The target is a bacterial thymidylate kinase, with the sequence: MRVRIKRIDPSLPLPQYETSGAVAFDFVVRTDTVIPARGMGRAPSNVAVEIPAGYMLWVTDRSSTLKKTGLLITEGVIDRDFCGDNDEILLQFYNPTDSPVIIKRGDRVAQAVFLPVGRAEWEEVLATGNAGRGGFGSTDNRAPVSSIPQSAASPQESGKFIVIDGIDGSGKGTQTDLLIERLRAEGHAAVKADFPQYGKKSAGLVENYLNGAYGTGGEVSPYVASFFFMLDRYDASFGLAEQLEQGKVVVANRYVSANMGHQGAKFRTREARQQYFEWLDQYEYGVFGIPRPDLTVVLHVPAQIGQLNIDQKAMRAYLSGATRDVHEDDVSHLEAASQTYREMCALFPGFKLIECAPDGRLLSIPEVHGLIWEQVRRVLQ

The starting design is a 63-residue minibinder, with the sequence: RRFDDDDDDDDDDDEEFREELRKLYNFAVDAWEDDGHDLKKNEKIVEDLYKSLKYILKKKYKR

A model of the two together, with the target as the first chain:
């Protein structure tokens, strides 16, 4: 890691790591400094340091400083914006002894470590919804932390990421296009994302899975199937993050929520399904670092209505040669996925359910759009 | 004296990524088998996943 540094007095050496295995570098004090008995004082470190984005500089005691001098470091965190040409790092000590302590020019009395740091953006909830851990003995079967490069958006971007999801035959495509049209009419730079990215090389494993090359949908683990989709989303995530950083409103037709719904439906118990949701969250947003949606809108239709719409779409797709989904031919799977999508909306505050047939009859396309717009308008505020 | 980092060979990075991906795949298989399902480990799937990840990373960093 390269770090820009300025010396105030160039006749003193730059800070150095004492050994090849040292995690901290030593400051060199610029001027003689007296720390009063039972008092505080500041010694100049001779350097101004431009701390890289995503890091903090942590100033700490050297192992020998307390033993030799009795001095304690009292300020440890250096903010990255403290890096102007005259922003010399000052080493602040407390002297708990009854005698003054003299720090000489050239003394090494403090060290520092560069630490990666996160900056929180709070999402307040009424409850976490998580089961209590219950003490010791929990199994930790999480995969090791990966060094996979991430596409995470900058905290300064003003874009919004909205997902429209639901079972096939729920009208996702039509509502996605209407929402984009509305956003553009309202003055937003709105763009569409479609998942999976059919026809792209990154979606090749998804296409193989859906065509049955790895077995039937029931023979492929939900975890394994999720990797196929996860890599396709990872491929798309770099462009998606860039669009969000540019302040665009991205509307996606499916996203991680589609695996939660369709793969989650394969689990027989709520507990196994919630474990799968936690695993997805860790890998999609943690390991791969793909953008998290600001809002997920789930379009709910009865599975019977969804199947009728699929049958009509399949006739049109047959004439055009479109790829078939291994899950679309099973009404019982559509019902299980529909129930899983409903469960997701009850569990997660960023998921909003839209009842498209509240009385057993489909709402009109404009009526469903209006319900979607009510949710979207709140996120844009 | 330690070796310098002038050995930033793409082959070394590739092997590291392949091993990380294999760990993720093995964890996913084991979690499903622990739920009572019979899923044979398949190194072909692991290699296909690795090739896809390598393609994605090369495309993004060659621009």

The site is a largely helical surface of the kinase, where Leu205, Phe227, Phe228 and Leu231 form a hydrophobic patch accompanied by tyrosines and by the charged Lys201 and Asp235. The starting binder meets it with two helices. Helix 1 lies against target residues including Tyr223, Phe227 and Trp279, while helix 2 runs from Tyr214 to Asp235. All structures and effects on binding described here come from computation, not experiment.

## Design 1: A28E

The mutation A28E, in helix 1, is expected to hurt. The binder's Ala28 rests against the target's Phe227, and with glutamate in its place no reliable binding arrangement is predicted. A larger, charged side chain probably fits poorly against this aromatic ring, where it would have to shed water. The starting design remains the running best.

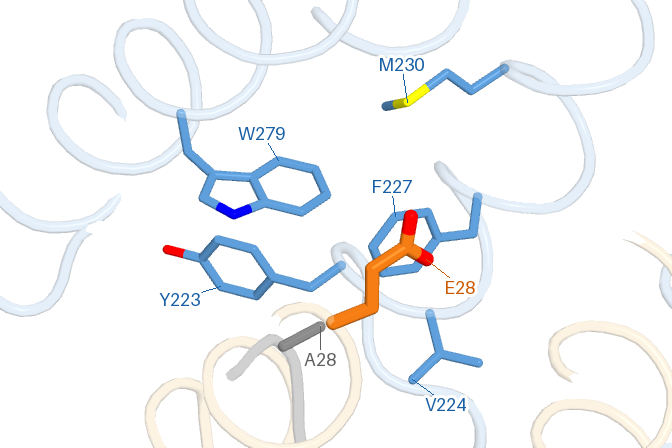
A28E laid onto the earlier pose, with the old side chain in gray, the new one in orange, and the target's Tyr223, Val224, Phe227, Met230 and Trp279 in blue. Throughout, dashed lines are the polar contacts of just the one model drawn; only those that persist from model to model count as bonds in the text.

## Design 2: K59D

Reversing a charge in helix 2 with K59D is also expected to hurt. The binder's Lys59 forms a salt bridge with the target's Asp235, whereas the variant cannot be placed with confidence. The likely reason is that an attraction gives way to repulsion between carboxylates. Lysine stays.

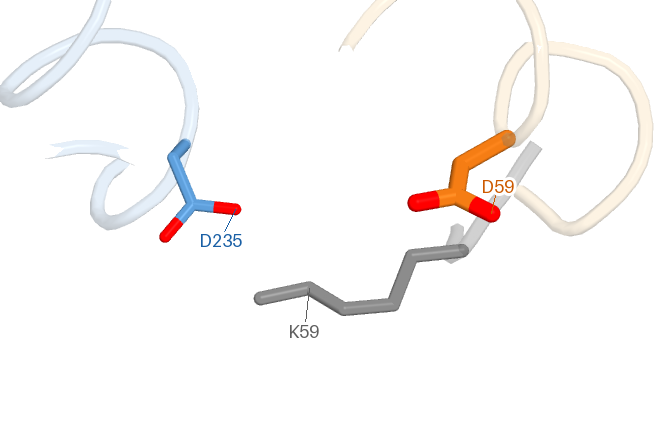
K59D laid onto the earlier pose, beside the target's Asp235.

## Design 3: F27I

In helix 1, F27I is expected to hurt binding. The binder's Phe27 lies against the target's Trp279, and the isoleucine variant has no dependable predicted pose. Isoleucine is hydrophobic but shorter and branched, so it may be unable to replace the contact between rings in this arrangement. The mutation is dropped.

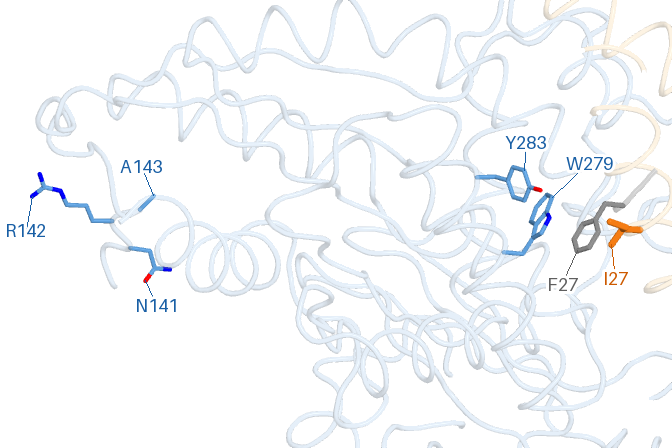
F27I with the target's Asn141, Arg142, Ala143, Trp279 and Tyr283.

## Design 4: W32M + L49F

Changing both helices with W32M + L49F is expected to help greatly. The binder's Trp32 touched the target's small, polar Ser221, whereas Met32 lies against Val224 and Phe227. In helix 2, Leu49 met the target's Phe227 and Phe228, while Phe49 reaches Leu205, Phe227 and Leu231.

A flexible methionine and a broad aromatic ring plausibly fill the hydrophobic patch better, but neither mutation can be credited alone. The binder also adopts a different pose, in which its Phe27 faces the target's Ile102 and Val287 instead of Trp279. This design becomes the running best.

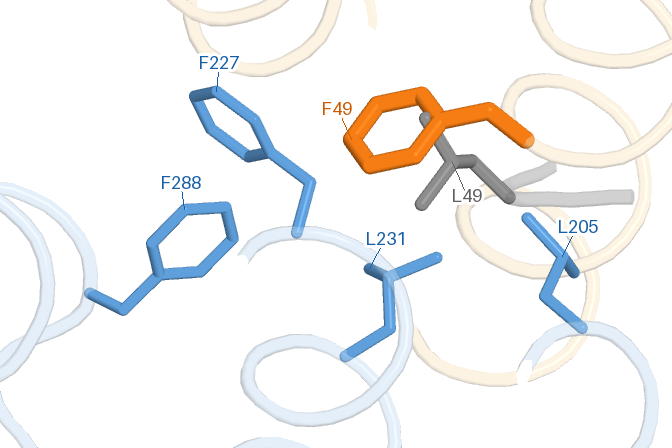
L49F, with the old binder laid onto the new pose, among the target's Leu205, Phe227, Leu231 and Phe288.

## Design 5: F27Y

Adding a hydroxyl through F27Y is expected to help. The binder's Tyr27 keeps the ring's contacts with the target's Ile102 and Val287 and adds a hydrogen bond to the backbone of Pro100. That bond may contribute, since tyrosine suits places where a nonpolar surface borders exposed backbone. The mutation joins the running best.

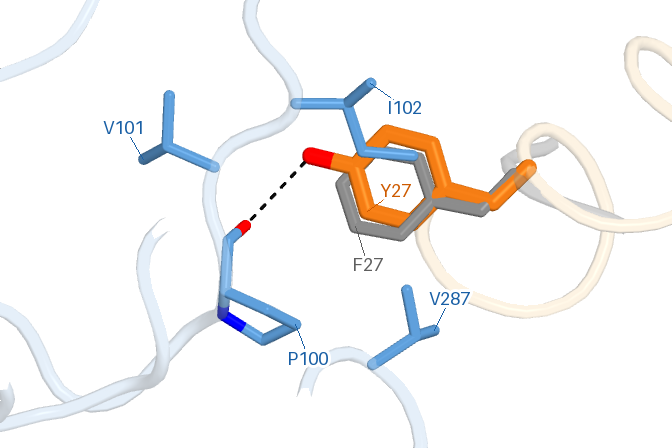
F27Y beside the target's Pro100, Val101, Ile102 and Val287.

## Design 6: Y27I

At the same position, Y27I is expected to make little difference. The binder's Ile27 loses the hydrogen bond to the target's Pro100, retains Ile102 and Val287, and also touches Tyr283. The added packing may offset the loss. The contrast with design 3 suggests that tolerance for isoleucine depends on the neighbors each pose provides. The running best keeps Tyr27.

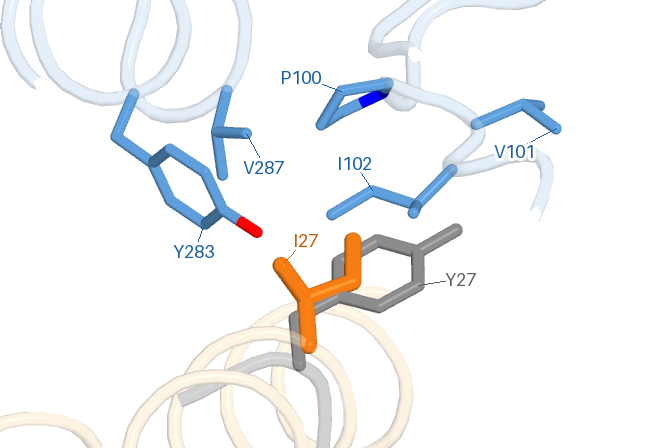
Y27I with the target's Pro100, Val101, Ile102, Tyr283 and Val287.

## Design 7: H37F

H37F, in the loop between the binder's helices, is expected to help. Both histidine and phenylalanine contact the target's Val224, while the binder's Ile45 loses its contact with that valine. No new partner explains the gain, though a nonpolar ring may suit valine better than the polar imidazole does. Phe37 is carried forward in the running best.

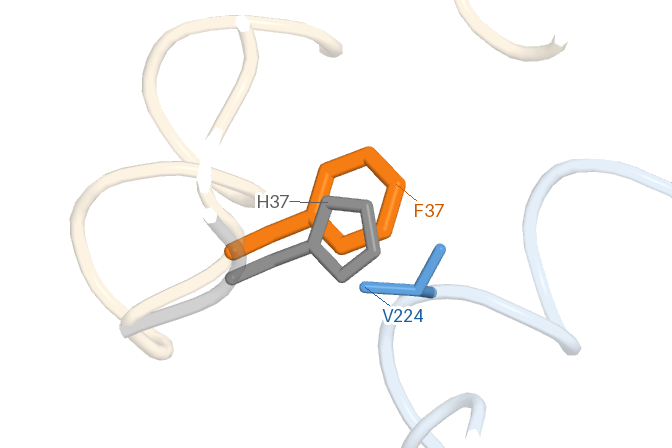
H37F next to the target's Val224.

## Design 8: D35K + F37N

Together, D35K + F37N are expected to hurt severely. In the running best, Asp35 of helix 1 hydrogen-bonds to the target's Ser221 and touches Tyr223, while Phe37 covers Val224. The variant yields no trustworthy pose. Reversing the charge may disturb the polar contact, and asparagine is probably a poor partner for valine, but their effects cannot be separated. Neither is kept.

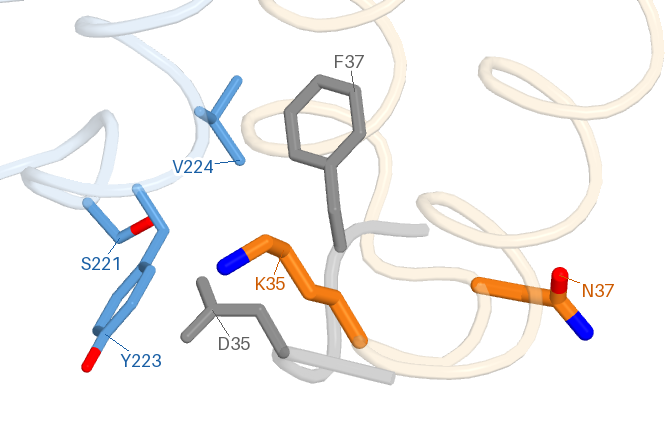
D35K + F37N laid onto the earlier pose, near the target's Ser221, Tyr223 and Val224.

## Design 9: I45R

Placing a charge in helix 2 with I45R is expected to hurt greatly. The binder's Ile45 sits against the target's Tyr214 and Phe228, and with arginine the binder's placement becomes uncertain. A long, charged side chain is probably hard to accommodate between these rings. The running best is unchanged.

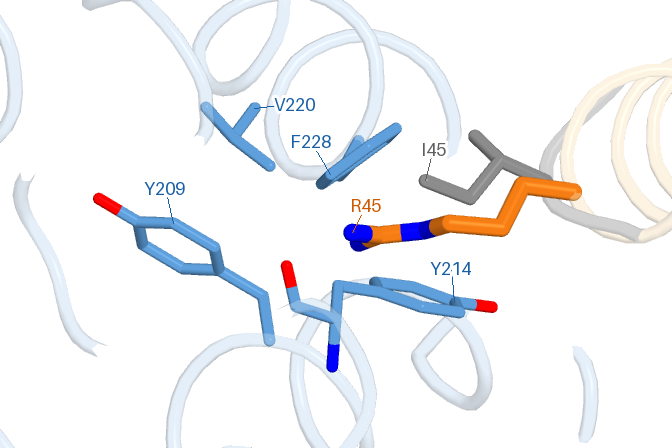
I45R laid onto the earlier pose, among the target's Tyr209, Tyr214, Val220 and Phe228.

## Design 10: Y27F

Removing the hydroxyl with Y27F is expected to be roughly neutral. The binder's Phe27 still touches the target's Pro100, Ile102 and Val287 without the backbone hydrogen bond, and the binder's Ile56 gains a contact with the target's Phe238. The bond thus appears dispensable here, and the contacts do not fully explain the earlier gain in design 5. Tyr27 is retained.

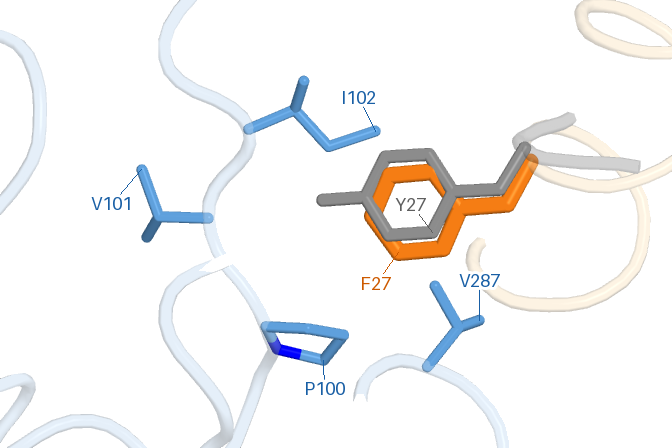
Y27F beside the target's Pro100, Val101, Ile102 and Val287.

## Design 11: F37L

Little change is expected from the loop mutation F37L. Leucine contacts the target's Val224 as phenylalanine does, suggesting that nonpolar character matters more here than aromaticity. Elsewhere, the binder's Lys44 meets the target's Tyr214, and its Arg63 forms a salt bridge with the target's Glu242, without a net predicted benefit. The running best keeps Phe37.

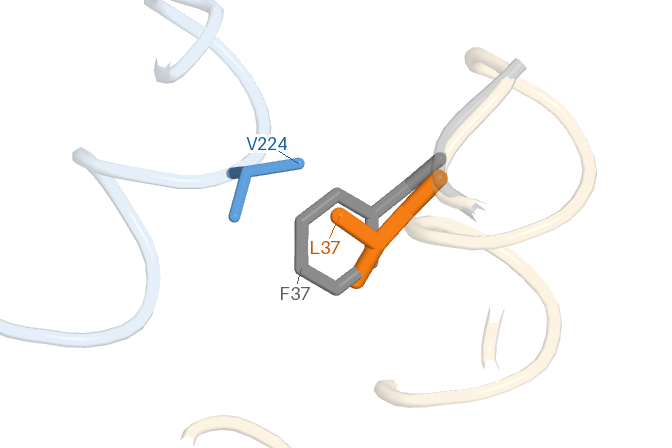
F37L next to the target's Val224.

## Design 12: K60G

Late in helix 2, K60G is expected to hurt severely. The binder's Lys60 lies against the target's Phe238, whereas glycine only grazes Pro149, Tyr234 and Phe238. The pose shifts: the binder's Glu20 loses its hydrogen bond to the target's Tyr234, Leu24 leaves that same ring, and Lys23 parts from the target's Ser99.

New contacts from the binder's Ser52 and Arg63, to the target's Leu205 and Phe238 respectively, do not compensate. Glycine removes lysine's hydrocarbon stem and may also destabilize the helix, either of which could explain the shift. Lys60 stays.

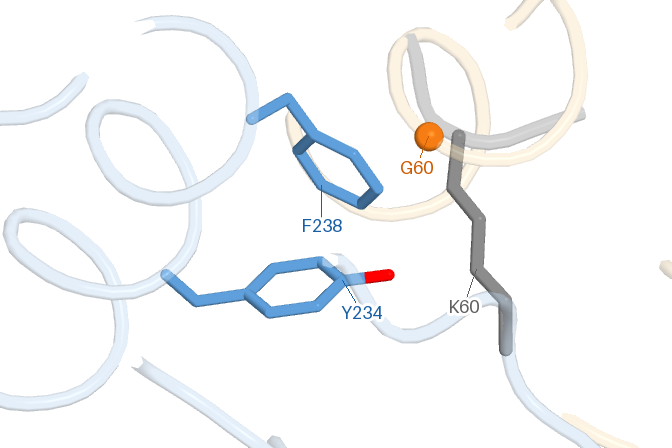
K60G, with the old binder laid onto the new pose, near the target's Tyr234 and Phe238.

## Design 13: D35E

Lengthening an acidic side chain with D35E is expected neither to help nor to hurt. The binder's Glu35 keeps the contact with the target's Tyr223 but loses the hydrogen bond to Ser221. Losing that bond is therefore unlikely, by itself, to explain design 8. The running best retains Asp35.

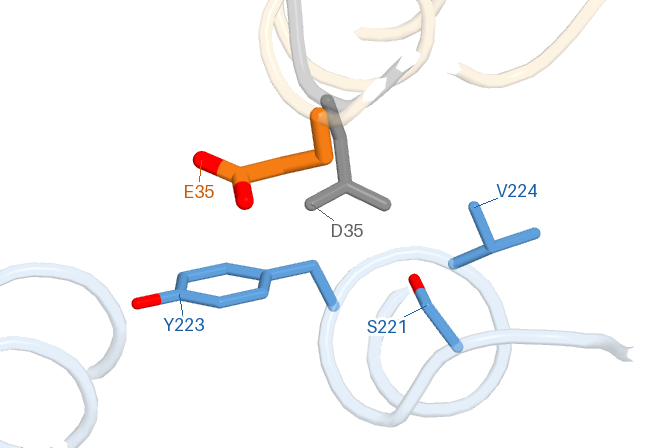
D35E with the target's Ser221, Tyr223 and Val224.

## Design 14: D48Y

In helix 2, D48Y is expected to leave binding about the same. The binder's Asp48 touches the target's Leu205 and hydrogen-bonds to Tyr214, while Tyr48 gives up that bond and lies against Gly204 and Leu205. The binder's Ile56 also reaches the target's Phe238, and its Arg63 pairs with the target's Glu242. These gains and losses may cancel, and the mutation is not kept.

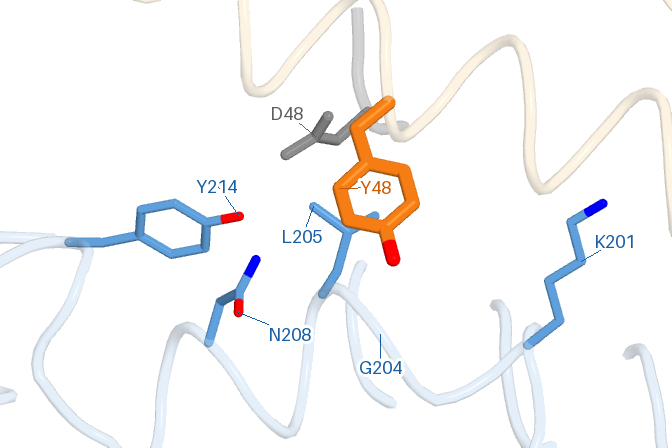
D48Y among the target's Lys201, Gly204, Leu205, Asn208 and Tyr214.

## The overall best and what the target favors

Design 7 is the overall best. It carries F27Y + W32M + H37F + L49F, has a confidently modelled interface, and is predicted to bind far better than the start. Its sequence is: RRFDDDDDDDDDDDEEFREELRKLYNYAVDAMEDDGFDLKKNEKIVEDFYKSLKYILKKKYKR

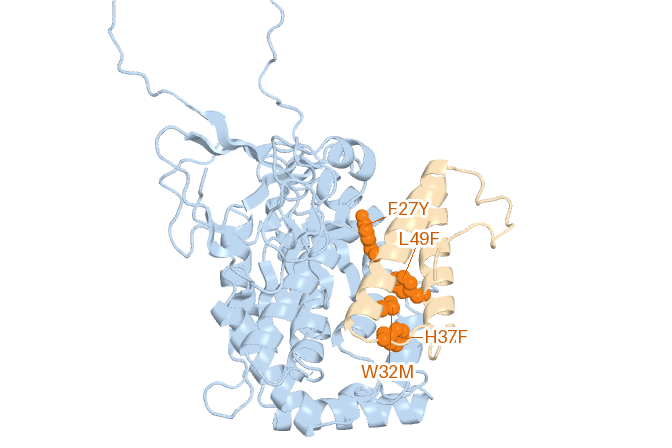
The final complex, with the target in pale blue, the binder in pale orange, and side chains that differ from the start as orange spheres.

The predictions favor a binder with a nonpolar center covering the target's Leu205, Val224, Phe227, Phe228 and Leu231. In the binder this means Met32 and Phe49 together, a small Ala28, a hydrophobic Ile45, and phenylalanine or leucine at position 37. Leu53 and Ile56 extend this face toward the target's Tyr234, although neither is varied here. In the final pose, position 27 accepts tyrosine, phenylalanine or isoleucine against the target's Ile102 and Val287.

Around this center, the predictions favor keeping the binder's Lys59 opposite the target's Asp235 and its Lys60 against Phe238, while position 35 tolerates either acidic residue and position 48 either aspartate or tyrosine. They disfavor charged replacements at positions 28 and 45, an acid at 59, glycine at 60, and lysine at 35 combined with asparagine at 37.